A glutamate sits on a helix beside a run of leucines, putting negative charge at the edge of a greasy patch. It belongs to the target, a VapC family toxin from a type II toxin-antitoxin system of Methanomicrobiales, which was paired with an 80-residue minibinder.

Target sequence: MVVLDTSFLIDLIKKDKRAMVKLLALEEDNEMICTTIVNVLELFKGAYRSSQTDKNKRLVEEIISSLILLQIEPGVLDTFGKLSSELLTYGNRIGDFDELIAAICISNNQSIVTRDSHFTRLPGLDVQSY

Starting binder: DDDDEEGDFFEELRRILMSRAILRRVRRSSSPEAYKILLRFFEEFFERDDADDEDSDEAYFRRFLALAQKLLEEDEEEEQ

Modelled complex:
């Protein structure tokens, strides 16, 4: 199972060829896909910025129904705290949302599919680029 | 209009991800030939041109759904 980051979802919408090829490769490998509750929060934020908030919220809810959704379970708490502290110590902070996404992925032993190279700097996170 | 483009963004994501979820169901439940047919439809979804707005992405998605439903129903009949 792999976690789809918001950057990958956006690239799919734009019909980016690299994102398309990656999604087809995941299908060929019979890979299950998921996302995190934090990525869903980013989509909801986008829906509220749109002129059709209620319509777009319903669309986000449909999108969630087609994915496995990783929550913030108790095991994420320590993982996030340790990761955020390490990144602060070495001057490598990437922002609370991305650090929380990473902590969810690490805590669930899942790789992340993303265009964002910031994730490659995180210890214990397996990143699939495209 | 820009508002229509924003709505199309979320609709497009819905269509892509739901199509893949349905494709996986057909992969598990149907013959390899049924899967290959539906996979070709899925791949062509990404190749669609903006000049084809009259046959919208939504219309194409509905055709995809109809084909998938037919393929899933045919498999259930064969197992009986």
């Amino acid at each position: 199972m792999v976690v789809l980051d918001t950057s990958f979802l956006i690239d799919l919408i734009k019909k980016d060829k690299r994102a398309m090829v990656k999604l087809l490769a995941l299908e060929e490998d019979n890979e299950m896909i998921c996302t995190t509750i934090v990525n869903v929060l980013e989509l909801f934020k986008g829906a509220y910025r749109s002129s059709q908030t209620d319509k777009n919220k319903r669309l986000v809810e449909e999108i969630i129904s087609s994915l496995i959704l990783l929550q913030i379970e108790p095991g994420v708490l320590d993982t996030f705290g340790k990761l955020s502290s390490e990144l602060l110590t070495y001057g490598n902070r990437i922002g609370d949302f991305d650090e929380l996404i990473a902590a969810i992925c690490i805590s669930n032993n899942q790789s992340i599919v993303t265009r964002d190279s910031h994730f490659t700097r995180l210890p214990g996170l397996d990143v699939q680029s495209y | 209009d820009d508002d229509d483009e924003e709505g199309d963004f979320f609709e497009e994501l819905r269509r892509i991800l739901m199509s893949r979820a349905i494709l996986r169901r057909v992969r598990r439940s149907s013959s390899p030939e049924a899967y290959k047919i539906l996979l070709r439809f899925f791949e062509e979804f990404f190749e669609r041109d903006d000049a084809d707005d009259e046959d919208s992405d939504e219309a194409y998605f509905r055709r995809f759904l109809a084909l998938a439903q037919k393929l899933l129903e045919e498999d259930e009949e064969e197992e009986q």

Every structure and binding effect here came from computation, not experiment. In the starting model, binder helices 2 and 3 covered the patch, and binder Arg20, Arg27 and Tyr35 converged on that glutamate, target Glu27. Each variant edited the current lead, meaning the best binder design so far.

The first variant, p.Glu6Leu, p.Phe10Ala and p.Arg14Met, was flagged for lower predicted affinity. Binder Glu6 had touched target Ser50, Phe10 had nestled among target Gly46, Ala47, Asn56, Leu59 and Val60, and Arg14 had paired with target Glu62. No reliable pose emerged, but alanine could hardly have filled the ring's space.

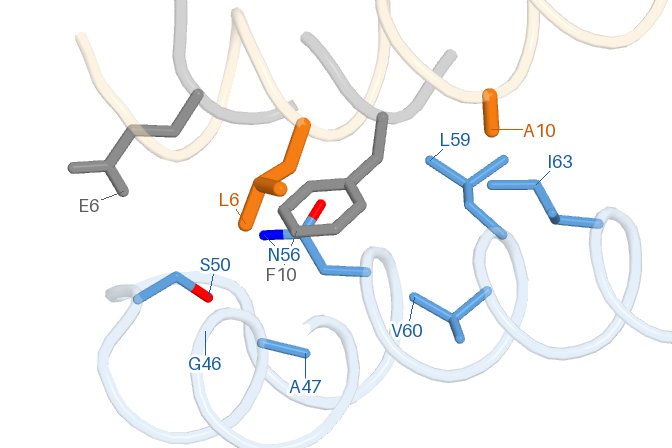
Edits p.Phe10Ala and p.Glu6Leu near target Ser50, Leu59 and Val60, with old side chains gray, new ones orange and target residues blue. In every panel, a dashed line is a polar contact in that particular model; the text goes by what most predictions agree on, which may be fewer bonds.

The binder with p.Arg20Glu and p.Phe42Leu was expected to bind far less avidly than the current lead. Its placement was uncertain. Reversing binder Arg20's charge probably turned the salt bridge with target Glu27 into repulsion, while leucine offered less surface than Phe42 had given target Leu23 and Leu24.

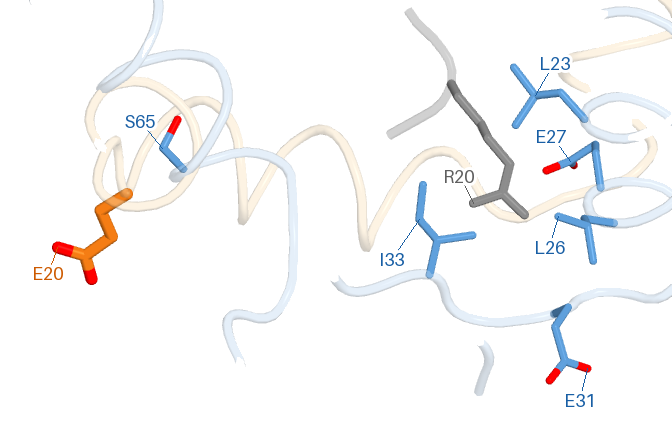
Edit p.Arg20Glu, overlaid on the earlier pose, near target Leu23 and Glu27.

Together, p.Arg14Gly and p.Arg27Lys greatly weakened modelled binding. The arginines had formed salt bridges with target Glu62 and Glu27, respectively. The new contacts were unresolved, but glycine tends to loosen helices, and lysine may not have reproduced binder Arg27's hydrogen bonds to the target backbone.

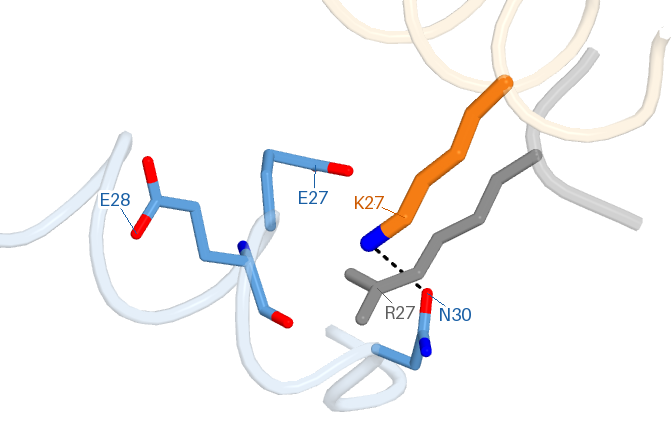
Edit p.Arg27Lys beside target Glu27, Glu28 and Asn30.

The predicted effect of p.Arg27Glu, p.Glu43Ser and p.Arg48Ala was a large reduction in binding, with no dependable pose. Removing binder Arg48 should have eased repulsion from target Lys15. An acid facing target Glu27, or loss of binder Glu43's contact with target Leu24, may have outweighed that.

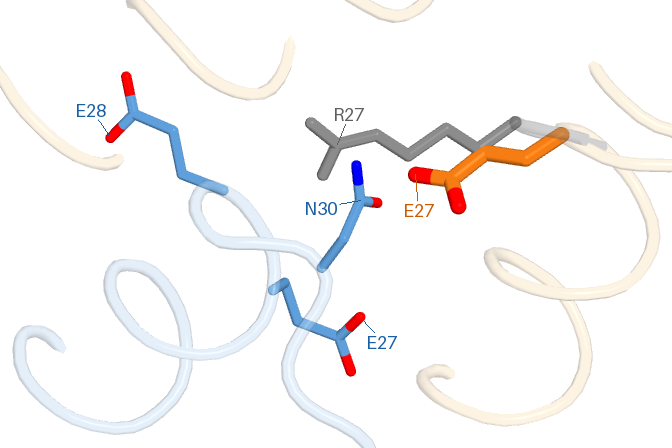
Edit p.Arg27Glu beside target Glu27, Glu28 and Asn30.

With p.Phe45Glu and p.Glu47Leu introduced, the computed verdict was essentially no change. Binder position 45 traded a backbone hydrogen bond to target Lys15 for a salt bridge, and Leu47 only grazed target Lys17. It looked like an even exchange, and neither edit was kept.

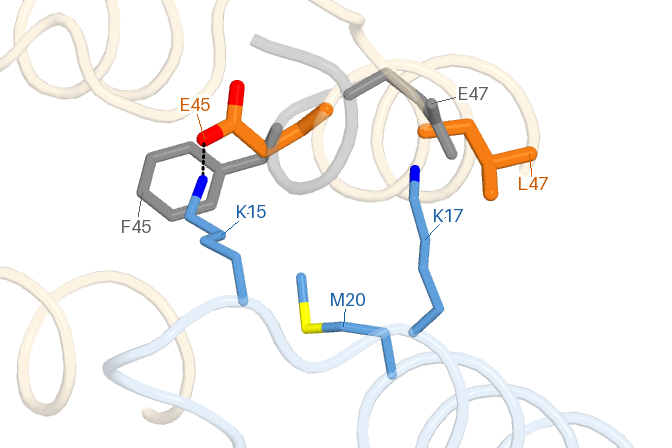
Edits p.Phe45Glu and p.Glu47Leu near target Lys15 and Lys17.

For p.Ile16Val, p.Arg24Gly and p.Tyr35Ala, predicted affinity was sharply down. Binder Ile16 had rested against target Leu12, Arg24 had hydrogen-bonded to target Asn30 and the Glu31 backbone, and Tyr35 to target Glu27. The variant could not be placed reliably, though glycine and alanine clearly lacked the side chains for those bonds.

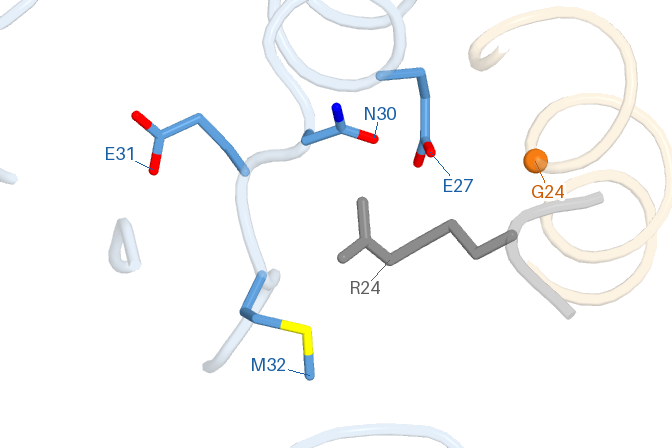
Edit p.Arg24Gly near target Asn30, Glu31 and Met32.

A binder carrying p.Leu39Glu, p.Phe45Tyr and p.Phe46Lys was predicted to bind much less avidly. Binder Phe46 had covered target Leu12 and Met20, and Leu39 had skimmed target Leu24. Charges probably suited these oily surroundings poorly, although no trustworthy structure confirmed it.

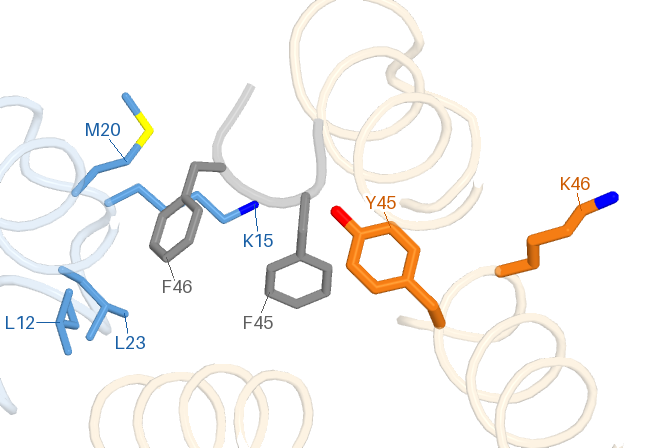
Edits p.Phe46Lys and p.Phe45Tyr, overlaid on the earlier pose, near target Leu12, Lys15 and Met20.

Combining p.Phe9Ser, p.Leu13Pro, p.Arg20Tyr and p.Tyr35Met severely weakened computed binding and left the pose undetermined. Binder Leu13 had sat against target Leu9, Ile13 and Ile63, with Phe9 also on that Ile13. Proline inside helix 2 was the obvious suspect, since it breaks helical hydrogen bonding, but no edit was isolated.

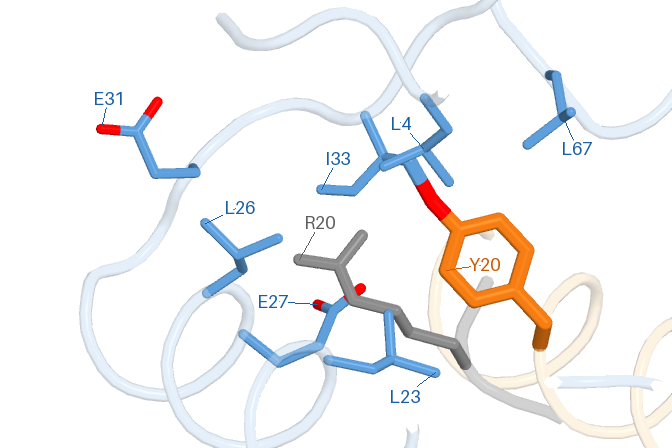
Edit p.Arg20Tyr near target Leu23, Glu27 and Ile33.

The modelled effect of p.Glu11Ala, p.Phe46Tyr, p.Ala59Arg and p.Glu73Arg was a reduction in binding. Binder Glu11 had leaned on target Leu59, while positions 59 and 73 of the binder had no lasting contacts. The new geometry was uncertain, but tyrosine's hydroxyl may have been unwelcome beside target Leu12 and Met20.

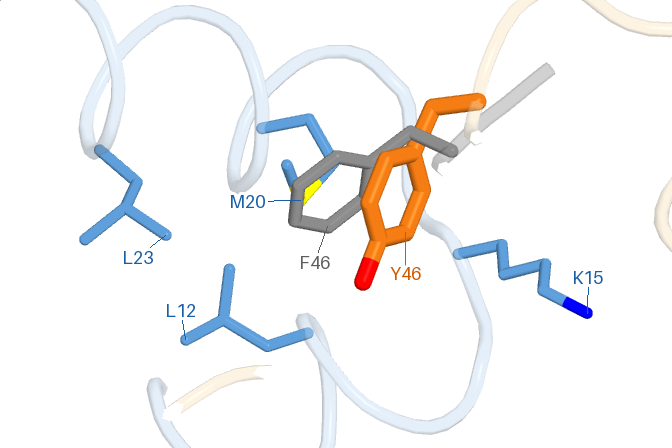
Edit p.Phe46Tyr near target Leu12 and Met20.

Once p.Leu17Asn and p.Leu23Arg went in, the prediction was major impairment, without a credible pose. Binder Leu17 had met target Leu67, and binder Leu23 had lain along target Glu27. Polar asparagine plausibly spoiled a hydrophobic contact, and any attraction between the arginine and that glutamate was evidently insufficient.

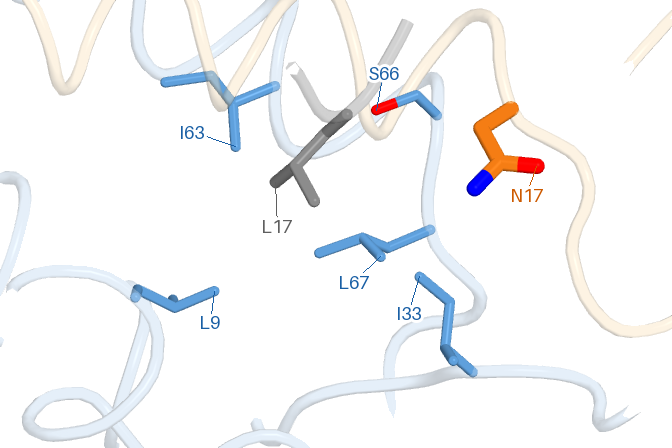
Edit p.Leu17Asn, overlaid on the earlier pose, near target Ile63 and Leu67.

Predicted affinity stayed about flat with p.Arg20Tyr, p.Arg27Met, p.Leu39Phe and p.Asp57Asn. The edits removed salt bridges to target Glu27 and Lys15. However, binder Tyr20 lay against target Leu23, Leu26, Glu27 and Ile33 and hydrogen-bonded to the nearby backbone, while Phe39 spread over target Leu24, Glu27 and Glu28. These gains seemingly offset the lost charge pairs. The starting design remained the current lead.

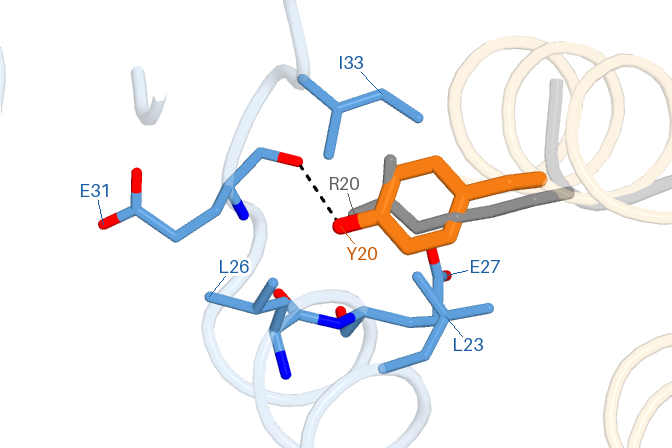
Edit p.Arg20Tyr among target Leu23, Leu26, Glu27 and Ile33.

The variant with p.Phe10Ile, p.Met18Trp, p.Arg20Ala and p.Leu23Ala was expected to bind far less avidly. It shrank binder side chains that had reached the hollow near target Val60 and the area around target Glu27, and enlarged one that had hardly met the target. Lost packing was a plausible cause, but the model settled on no clear arrangement.

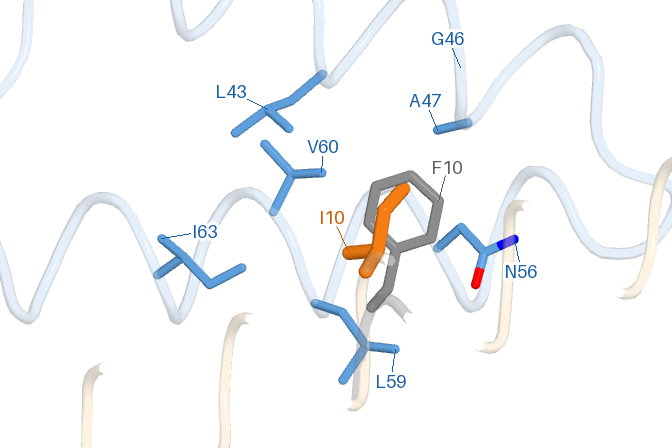
Edit p.Phe10Ile near target Leu43, Leu59 and Val60.

Edits p.Glu11Phe, p.Phe42Met and p.Arg48Ala weakened predicted binding. Flexible methionine may have covered target Leu23 and Leu24 less well than binder Phe42 had. Without a reliable pose, the changes near target Leu59 and Lys15 could not be ruled out.

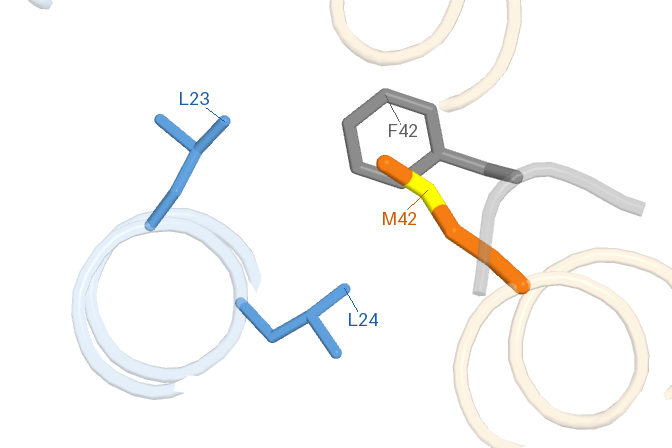
Edit p.Phe42Met beside target Leu23 and Leu24.

The computed effect of p.Glu12Trp and p.Phe46Val was an improvement in binding. Binder Trp12 gave up a salt bridge with target Lys15 but lay across target Ile13, Lys15 and Met20 and hydrogen-bonded to the Leu12 backbone. Binder Val46 left target Leu12, kept Met20 and reached Val21. The smaller residue may have made room for the indole. This variant became the current lead.

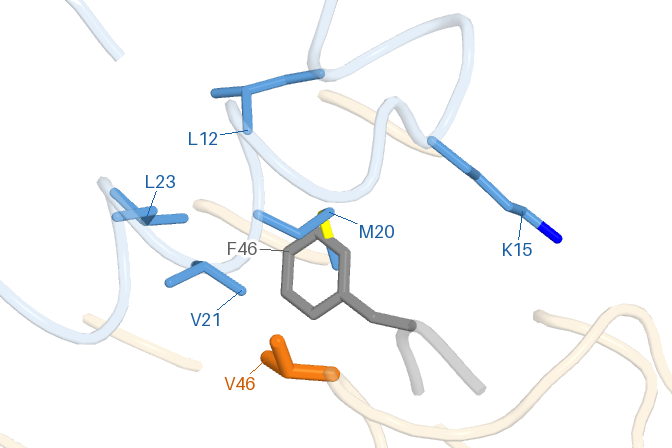
Edit p.Phe46Val near target Leu12, Met20 and Val21.

With p.Glu6Arg, p.Arg28Gln and p.Glu43Lys added, the predicted verdict was improvement. Binder Lys43 still touched target Leu24 but ended a like-charge encounter with target Glu28, a likely benefit. Binder position 6 swapped contacts with target Ser50, Ser51 and Asn56 for a backbone hydrogen bond to Gln52, while binder Gln28 stayed out of contact. All three edits were carried forward.

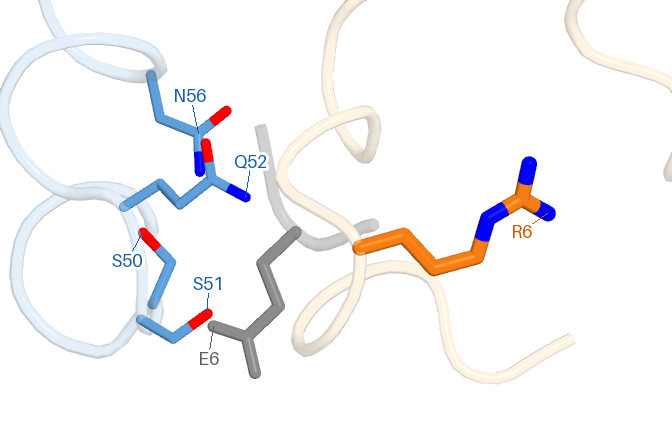
Edit p.Glu6Arg near target Ser50, Ser51 and Gln52.

For p.Glu11Lys, p.Leu17Phe, p.Arg20Lys and p.Glu47Lys, modelled affinity fell steeply, and the current lead stood. Binder Lys11 approached the like-charged target Lys55, and Lys20 kept the salt bridge to target Glu27 but lost the Glu31 backbone bond. Binder Phe17 reached more hydrophobic residues, including target Leu4, Leu9 and Ile33, which either meant crowding or failed to compensate. Binder position 47 remained peripheral.

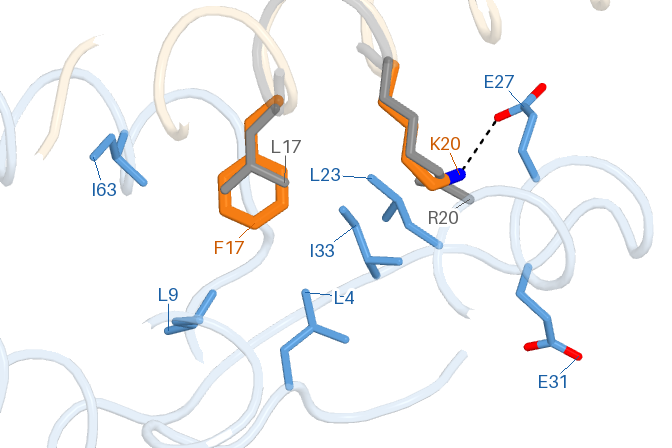
Edits p.Leu17Phe and p.Arg20Lys near target Leu9, Glu27 and Ile33.

The binder with p.Phe10Tyr, p.Leu23Ile, p.Arg27Lys and p.Val46Ala was predicted to bind far less avidly and was dropped. Binder Tyr10 added a hydrogen bond to the target Leu43 backbone, and binder Ile23 and Ala46 kept their partners. But Lys27 merely brushed target Glu27, losing arginine's salt bridge and backbone bond, and binder Tyr35 also let go of that glutamate. This unravelling was a likely contributor.

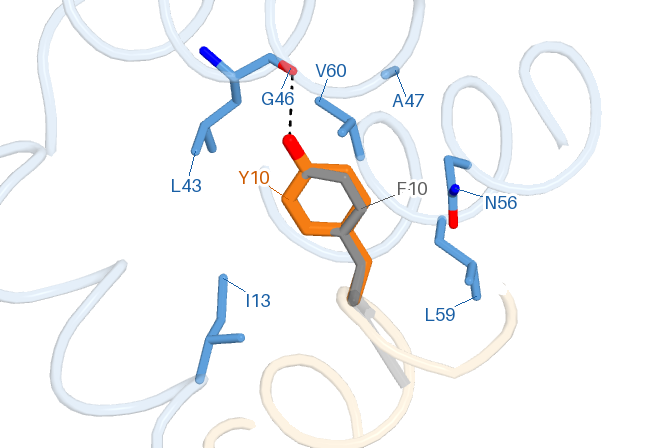
Edit p.Phe10Tyr among target Leu43, Ala47 and Val60.

Together, p.Phe9Gly, p.Trp12Arg, p.Arg20Tyr and p.Tyr35His strengthened predicted binding and were kept. Binder Tyr20 exchanged a salt bridge for contact with target Leu26 and added hydrogen bonds to the Leu26 and Glu27 backbone, this time with binder Arg27 still supplying the charge. Binder His35 preserved the hydrogen bond to target Glu27. Binder Arg12 lay along target Ile13 and Lys15 and bonded to the former's backbone, while Gly9 gave up most of its contact. No edit could be credited alone.

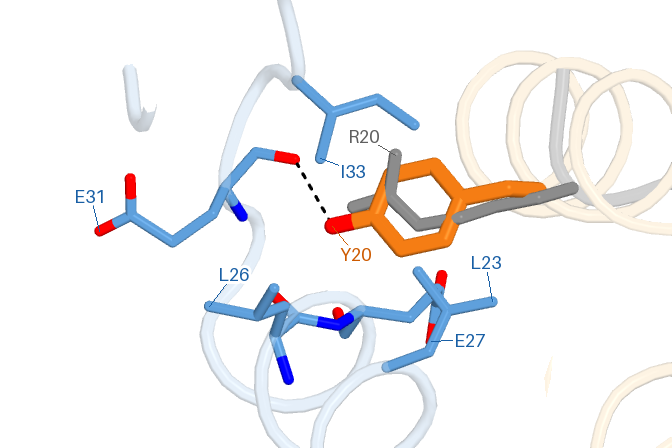
Edit p.Arg20Tyr beside target Leu26, Glu27 and Glu31.

That variant was the best overall, with a confidently modelled interface and far better predicted binding than the start. Its net edits were p.Glu6Arg, p.Phe9Gly, p.Glu12Arg, p.Arg20Tyr, p.Arg28Gln, p.Tyr35His, p.Glu43Lys and p.Phe46Val.

Final binder: DDDDERGDGFERLRRILMSYAILRRVRQSSSPEAHKILLRFFKEFVERDDADDEDSDEAYFRRFLALAQKLLEEDEEEEQ

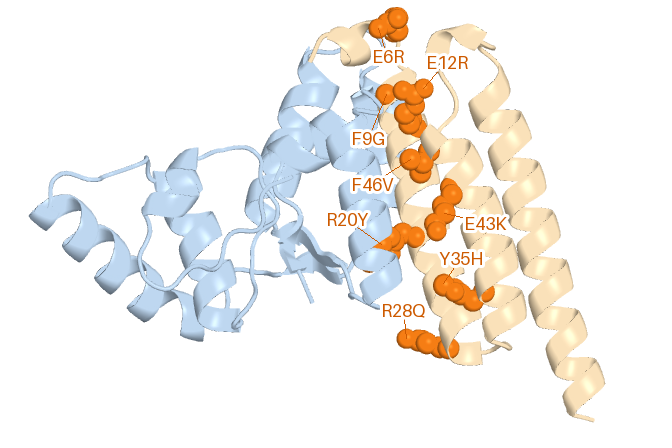
The final complex, with the target pale blue, the binder pale orange and side chains differing from the start as orange spheres.

The predictions favored a hydrophobic stripe on binder helix 2, with Phe10 in the hollow by target Leu43 and Val60, followed by binder Leu13, Ile16 and Leu17. On helix 3, binder Phe42 and Val46 covered target Leu24 and Met20. Around target Glu27, the favored binder residues were Tyr20 for packing and backbone bonds, Arg27 for charge, Arg24 for the adjoining loop and a hydrogen-bonding ring at 35. At the edges, binder Arg14 and Lys43 complemented target Glu62 and Glu28, and a long side chain at 12 reached the target backbone.

The choices to avoid, all inferred from combined edits, were acids facing target Glu27, lysine at binder 20 or 27, polar or undersized residues in the hydrophobic stripe, and proline or glycine in the middle of helix 2.